Mutating an antibody Fv against a DUF2829 domain-containing protein

The target, a DUF2829 domain-containing protein from Bacillota: MNIIEAIKKALQENKAITNPDDLEGGLAFLPTNSDCFGIVLMPTEPILDRKDGISTEVWQAPGRFWNPRAADLLREDWELV

The starting antibody: VH: EVKLLESGPGLVQPSQTLSLTCTVSGFSLTKYAVSWVRQPPGKGLEWIAAIFKKGGTNYNSALKSRLSINRDTSKSQVFLKMNSLQTEDTAIYFCTRVYIKWAIDYWGPGTMVTVSS VL: DIQMTQSPPSLSASLGDKVTITCQASQDIFILLAWYQQKPGKAPRQLIRYAELTNLGTPSRFSGSGSGRDFSFSISNVASEDIASYYCLQLYSLNTFGAGTKLEIK

The predicted pose of the binder on its target:
Amino acid sequence: MNIIEAIKKALQENKAITNPDDLEGGLAFLPTNSDCFGIVLMPTEPILDRKDGISTEVWQAPGRFWNPRAADLLREDWELV
Amino acid sequence: EVKLLESGPGLVQPSQTLSLTCTVSGFSLTKYAVSWVRQPPGKGLEWIAAIFKKGGTNYNSALKSRLSINRDTSKSQVFLKMNSLQTEDTAIYFCTRVYIKWAIDYWGPGTMVTVSS
Amino acid sequence: DIQMTQSPPSLSASLGDKVTITCQASQDIFILLAWYQQKPGKAPRQLIRYAELTNLGTPSRFSGSGSGRDFSFSISNVASEDIASYYCLQLYSLNTFGAGTKLEIK
Repeated sequence: MNIIEAIKKALQENKAITNPDDLEGGLAFLPTNSDCFGIVLMPTEPILDRKDGISTEVWQAPGRFWNPRAADLLREDWELV
Repeated sequence: EVKLLESGPGLVQPSQTLSLTCTVSGFSLTKYAVSWVRQPPGKGLEWIAAIFKKGGTNYNSALKSRLSINRDTSKSQVFLKMNSLQTEDTAIYFCTRVYIKWAIDYWGPGTMVTVSS
Repeated sequence: DIQMTQSPPSLSASLGDKVTITCQASQDIFILLAWYQQKPGKAPRQLIRYAELTNLGTPSRFSGSGSGRDFSFSISNVASEDIASYYCLQLYSLNTFGAGTKLEIK
């Protein structure tokens, strides 16, 4: 999907969008119409936190105001996640 | 179609061990986390434990010493064990699917567990 | 850990009213809060995620707002099928439910 199609579908389904490169990097983008948040950067995978030989999964905080490059807007391989 | 279905013993005695099974379909345990939530009769919801897509686990801190969560990804099953049962552990136990960042998007119907002599 | 203070514990409304339920977090949780509806004898279902995003099939009369520590959930034009308990759930670190709000229709 192009980015416009992906955003429209994500808003309708309450999902995030990603592409193969950003998904491999553990990142998705949650569309909002919020002036306070913009498009939100969401981690798609937790990281392992190792403490005293015990592993737990920890999620990093989301980011605000995704700042896309022109190439991001022009890709046609956007998908929902 | 996403489905989760709990199964368990129904009635157990104090001091015994609870064993619950959640059988899932419509998604892979390697792609979504699964959690357990309980609800005592007439009371609110309490999150208990989760097992994440890479096999890591987290537990409710007040219950952690009595809990164990495991899975068999090839059978699409998640298992919850709770030791040293007390009457306060009487509740409906729900199995849930977790979407990105702890958001529970699907619930099983729940299974009632009664802890009584 | 994160405490969620949900108010009020119960509400009585007439058909067509607007009702508002609030949740306050003990720390800043950004937009990481969801709202759930549980009808008697049923499993909960998610109505809203990430403070304001409505799920597919959620009637438009349900809305959510807020960020940081203070969150609101509103039902405009309350209908008889809205008789349920409503819970907030913080999504920031582990999961903590609010204590719930029972909605009744007069």

The target site spans strand residues such as Leu30, Val40, Met42, Glu57 and Val81, loop residues such as Asn14, Phe37, Glu45, Trp59 and Pro62, and helical Glu24. Numbering is sequential along each chain, and residues not marked heavy-chain or light-chain belong to the target. Every structure and binding outcome here is predicted, and none is measured.

Problem. The starting antibody has no reliable pose, so its contacts are unknown. Would you keep or drop a design combining heavy-chain asparagine 58 to aspartate with light-chain isoleucine 31 to valine and leucine 53 to aspartate?

Solution. Drop it; predicted binding suffers. The pose stays uncertain, so contacts cannot explain why.

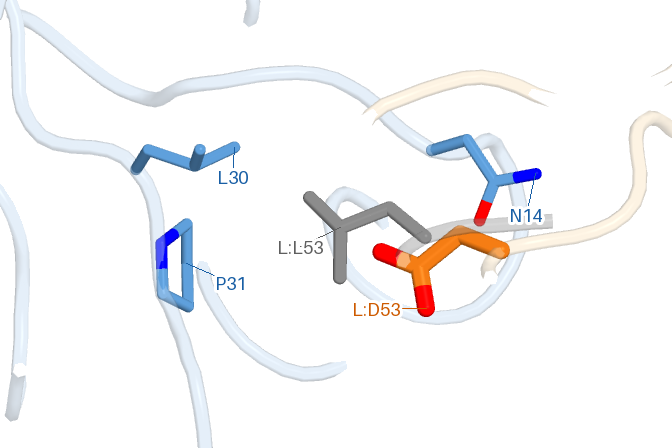
Light-chain leucine 53 to aspartate, with the old side chain gray, the new one orange, and target Asn14, Leu30 and Pro31 blue. In every panel, a dashed line is a polar contact in that particular model; a bond that most other predictions lack is treated as absent in the text.

Problem. Again from the start, do heavy-chain lysine 53 to histidine, glycine 56 to tyrosine and lysine 101 to leucine together tend to improve or spoil binding?

Solution. They greatly improve predicted binding, and this design becomes the current lead. A defined pose appears, with the histidine against Pro46 and the tyrosine along Leu48, Ser55, Thr56 and Glu57. Both hydrogen-bond to Glu57 through their backbones. The leucine meets Met42, Pro43, Trp59 and Pro62, a nonpolar patch that plausibly suits it better than lysine, though no single mutation can be credited.

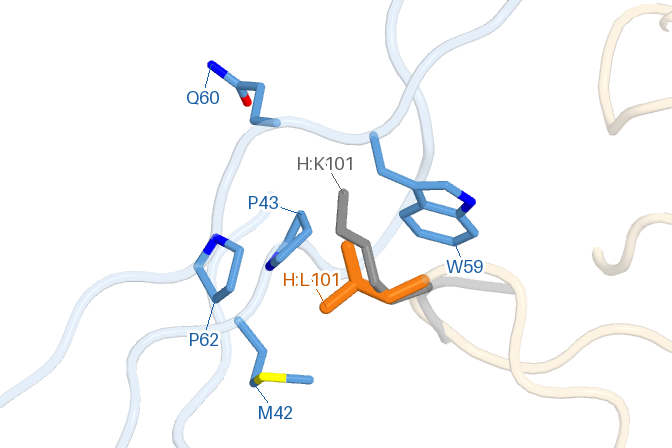
Heavy-chain lysine 101 to leucine, with target Met42, Pro43, Trp59 and Pro62.

Problem. Light-chain Tyr50 rests against Leu30 and Met42. Light-chain Leu53 touches Leu30, and both its backbone and light-chain Asn55 hydrogen-bond to Asn14. Does mutating light-chain tyrosine 50 to arginine, leucine 53 to glutamate and asparagine 55 to glycine compromise recognition?

Solution. Yes, predicted recognition is severely compromised, and no dependable pose remains. Placing charges against nonpolar residues may be responsible, but the effects cannot be separated here.

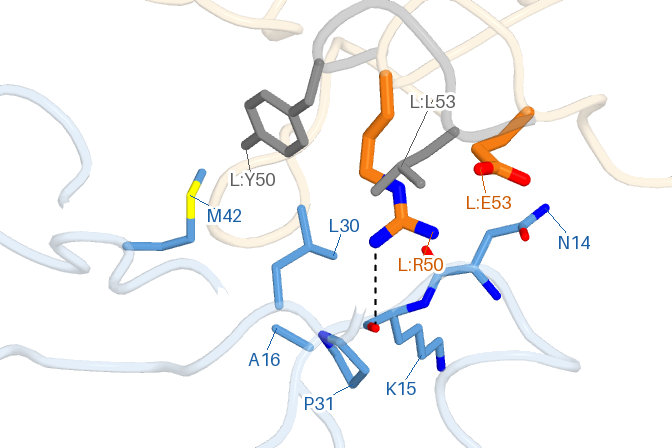
Light-chain tyrosine 50 to arginine and leucine 53 to glutamate, with target Asn14, Leu30 and Met42.

Problem. Heavy-chain Asn58 only grazes Thr56 and Glu57. Can you tell whether heavy-chain asparagine 58 to arginine improves or worsens binding?

Solution. It worsens predicted binding. Arginine lies against Thr56 and hydrogen-bonds to the Glu57 backbone, but heavy-chain His53 and Tyr56 lose their backbone bonds to Glu57. The long side chain seems to unsettle its neighbours.

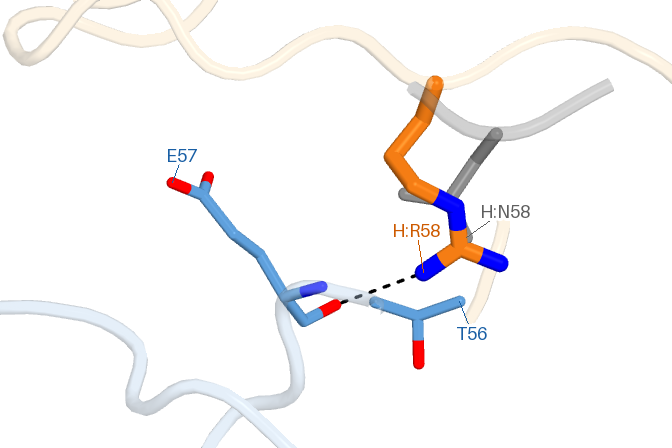
Heavy-chain asparagine 58 to arginine, with target Thr56 and Glu57.

Problem. Light-chain Leu53 touches Leu30 and bonds through its backbone to Asn14. Would you keep or drop light-chain leucine 53 to arginine?

Solution. Keep it; predicted binding improves, making this the current lead. Arginine lies along Asn14 and hydrogen-bonds to the Pro31 backbone. Its long reach and donor groups probably suit this polar loop, outweighing some lost heavy-chain packing.

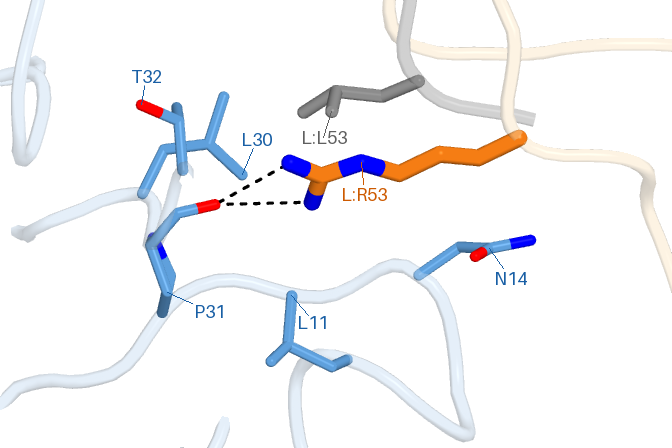
Light-chain leucine 53 to arginine, with target Asn14, Leu30 and Pro31.

Problem. Heavy-chain Trp102, in CDR-H3, leans on Trp59. Does heavy-chain tryptophan 102 to isoleucine compromise recognition?

Solution. Yes, modelled recognition is badly compromised. Isoleucine makes no lasting target contact, suggesting that it lacks the reach and broad face that the indole ring offers Trp59.

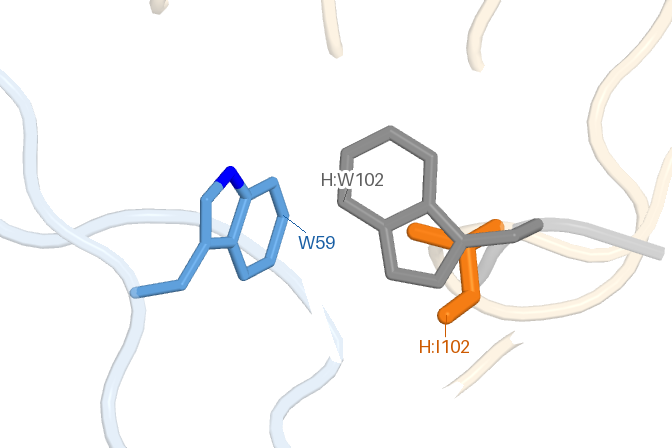
Heavy-chain tryptophan 102 to isoleucine, with target Trp59.

Problem. Light-chain Arg53 contacts Asn14 and bonds to the Pro31 backbone. Does light-chain arginine 53 to lysine improve or worsen binding?

Solution. It worsens predicted binding. Lysine still touches Asn14 but loses the hydrogen bond, so the geometry of arginine's guanidinium group appears to matter beyond its charge.

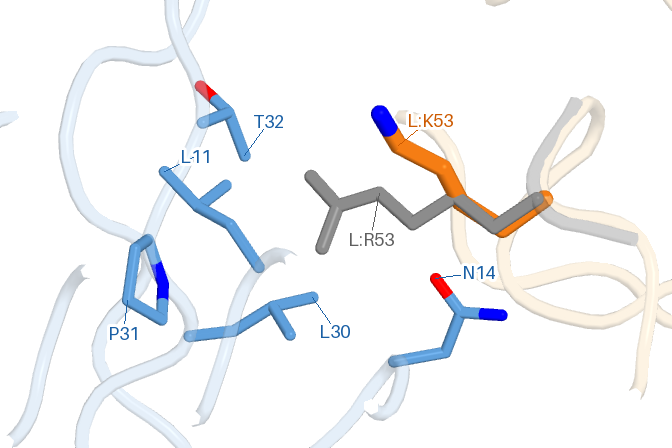
Light-chain arginine 53 to lysine, with target Asn14 and Pro31.

Problem. Light-chain Leu32, in CDR-L1, touches Pro62. Would you keep or drop light-chain leucine 32 to phenylalanine?

Solution. Drop it; binding is predicted to suffer. The ring reaches Val40 and Met42 as well as Pro62, and light-chain Asp28 gains a salt bridge with Arg64. However, light-chain Phe30 loses Val40, which suggests crowding.

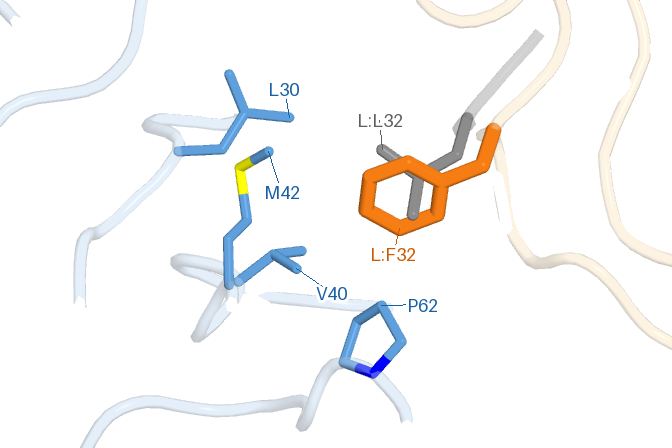
Light-chain leucine 32 to phenylalanine, with target Val40, Met42 and Pro62.

Problem. Heavy-chain Tyr99, in CDR-H3, touches Val81 and hydrogen-bonds to its backbone. Does heavy-chain tyrosine 99 to phenylalanine tend to improve or spoil binding?

Solution. It seems to do neither in the prediction, so the current lead stands. Phenylalanine contacts Lys15 and Val81 without the hydrogen bond, implying that the hydroxyl brings little net benefit.

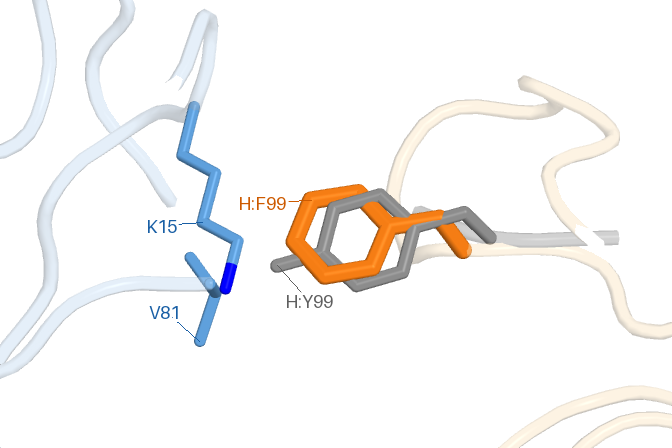
Heavy-chain tyrosine 99 to phenylalanine, with target Lys15 and Val81.

Problem. Heavy-chain Tyr56, in CDR-H2, now sits against Pro46 and Glu57. Does heavy-chain tyrosine 56 to leucine compromise recognition?

Solution. No, predicted recognition is essentially unaffected, and tyrosine stays. Leucine keeps both contacts and adds Leu48, so this packing apparently does not require an aromatic ring.

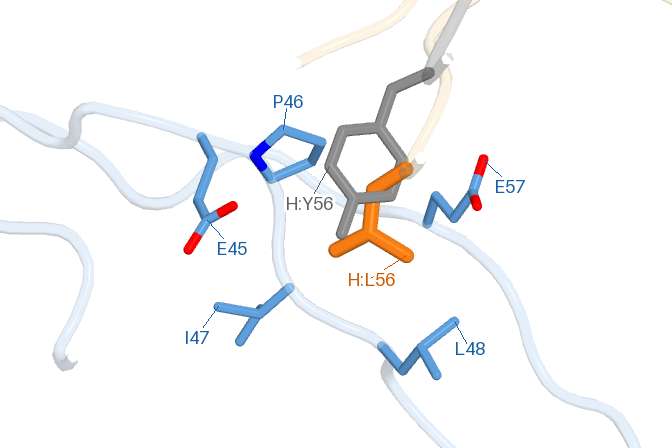
Heavy-chain tyrosine 56 to leucine, with target Pro46, Leu48 and Glu57.

Problem. Light-chain Tyr50, in CDR-L2, covers Leu30 and Met42. Can you tell whether light-chain tyrosine 50 to arginine, by itself, improves or worsens binding?

Solution. It greatly worsens predicted binding, and the antibody can no longer be placed reliably. A flexible, charged side chain is probably a poor substitute for a ring on this hydrophobic surface.

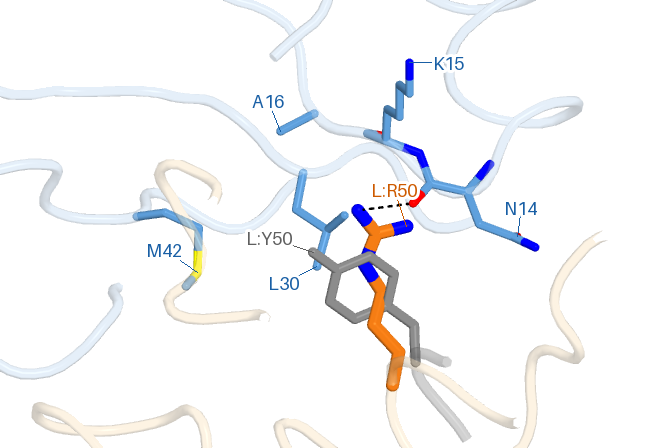
Light-chain tyrosine 50 to arginine, with target Asn14, Leu30 and Met42.

Problem. Light-chain tyrosine 50 to glycine replaces the same ring over Leu30 and Met42 without introducing charge. Would you keep it or drop it?

Solution. Drop it; predicted binding suffers heavily, and the pose is again uncertain. Since glycine and arginine both fare badly, loss of the ring's packing is the likely common cause.

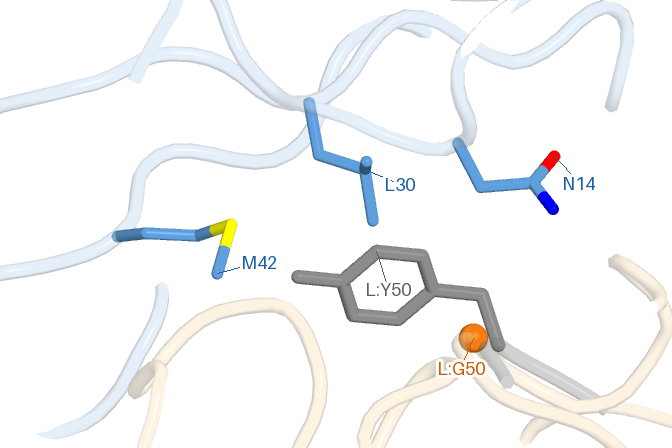
Light-chain tyrosine 50 to glycine, laid onto the earlier design's pose, with target Asn14, Leu30 and Met42.

Problem. Heavy-chain Asn58 now hydrogen-bonds to Trp59, heavy-chain Ile100 touches Met42, Thr44 and Val81, and light-chain Tyr50 covers Leu30 and Met42. Do heavy-chain asparagine 58 to serine and isoleucine 100 to threonine, with light-chain tyrosine 50 to arginine, tend to improve or spoil binding?

Solution. They spoil predicted binding by a wide margin. Serine keeps the Trp59 bond, while threonine touches Ala16 and Val81 and bonds to the latter's backbone. Arginine bonds to Asn14 and touches Leu30, but neither it nor threonine holds Met42. The arginine mutation, damaging on its own, could account for the result.

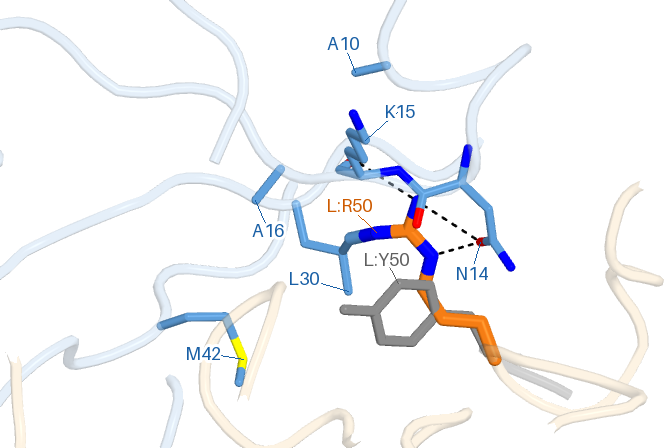
Light-chain tyrosine 50 to arginine, with target Asn14, Ala16, Leu30 and Met42.

Problem. Light-chain Phe30, in CDR-L1, contacts Phe37, Val40, Pro62, Gly63 and Arg64. Does light-chain phenylalanine 30 to leucine compromise recognition?

Solution. No, computed recognition is about the same, and phenylalanine stays. Leucine retains Phe37, Val40 and Pro62, probably the hydrophobic heart of this contact.

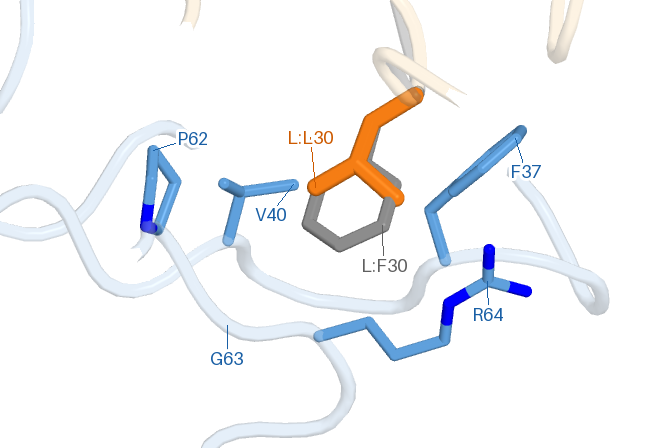
Light-chain phenylalanine 30 to leucine, with target Phe37, Val40 and Pro62.

Problem. Heavy-chain Lys54, in CDR-H2, lies against Glu45 and forms a salt bridge with it. Does heavy-chain lysine 54 to glutamate improve or worsen binding?

Solution. It worsens predicted binding. Glutamate instead touches Glu57 and bonds to it through its own backbone. Losing the salt bridge and bringing negative charge to an acidic region probably outweigh that gain.

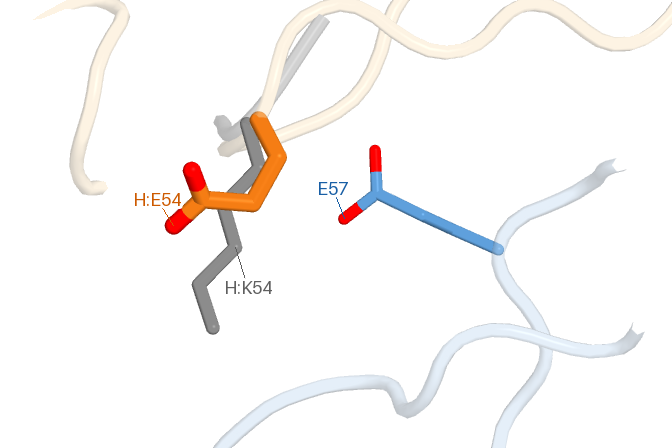
Heavy-chain lysine 54 to glutamate, with the old binder laid onto the new pose beside target Glu57.

Problem. Heavy-chain Tyr99 still rests on Val81 and bonds to its backbone. Would you keep or drop heavy-chain tyrosine 99 to asparagine?

Solution. Keep it; predicted binding improves greatly, and this becomes the current lead. Asparagine only brushes Val81, while heavy-chain Leu101 gains Ala28, heavy-chain Tyr56 gains Glu45, and light-chain Phe30 loses Arg64. These contacts do not readily explain so large a gain. Since phenylalanine is neutral here, removing the bulky ring may let the loop settle better.

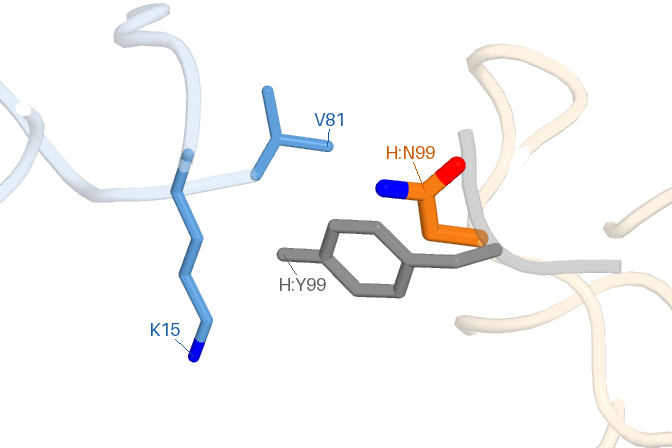
Heavy-chain tyrosine 99 to asparagine, with target Lys15 and Val81.

The best design overall carries heavy-chain His53, Tyr56, Asn99 and Leu101 with light-chain Arg53, and is predicted to bind far better than the start. Its sequence: VH: EVKLLESGPGLVQPSQTLSLTCTVSGFSLTKYAVSWVRQPPGKGLEWIAAIFHKGYTNYNSALKSRLSINRDTSKSQVFLKMNSLQTEDTAIYFCTRVNILWAIDYWGPGTMVTVSS VL: DIQMTQSPPSLSASLGDKVTITCQASQDIFILLAWYQQKPGKAPRQLIRYAERTNLGTPSRFSGSGSGRDFSFSISNVASEDIASYYCLQLYSLNTFGAGTKLEIK

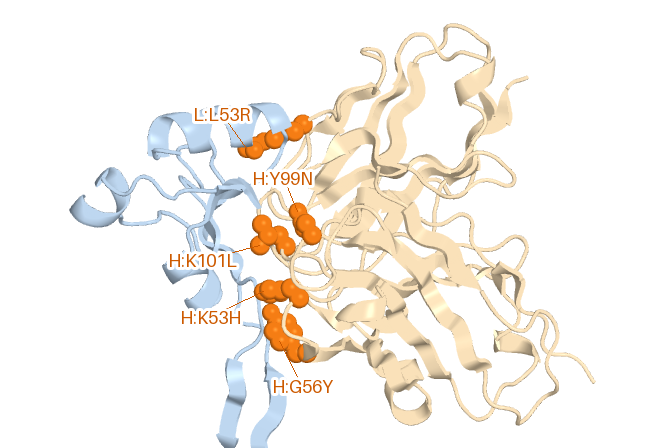
The final complex, with the target pale blue, the binder pale orange, and side chains that differ from the start as orange spheres.

For this target, the predictions favor a hydrophobic centre with polar edges. The clearest needs are aromatic: light-chain Tyr50 by Leu30 and heavy-chain Trp102 against Trp59. Heavy-chain Ile100 and Leu101 add nonpolar packing around Met42, Thr44 and Val81, though neither is tested alone. At light-chain 30 and heavy-chain 56, leucine serves about as well as a ring.

Around that centre, the predictions favor light-chain Arg53 reaching the Pro31 backbone, heavy-chain Lys54 pairing with Glu24 and Glu45, and compact, polar asparagine at heavy-chain 99. They disfavor removing the rings at light-chain 50 or heavy-chain 102, reversing the charge at heavy-chain 54, and enlarging light-chain 32 or heavy-chain 58, where new contacts come at the expense of neighbouring ones.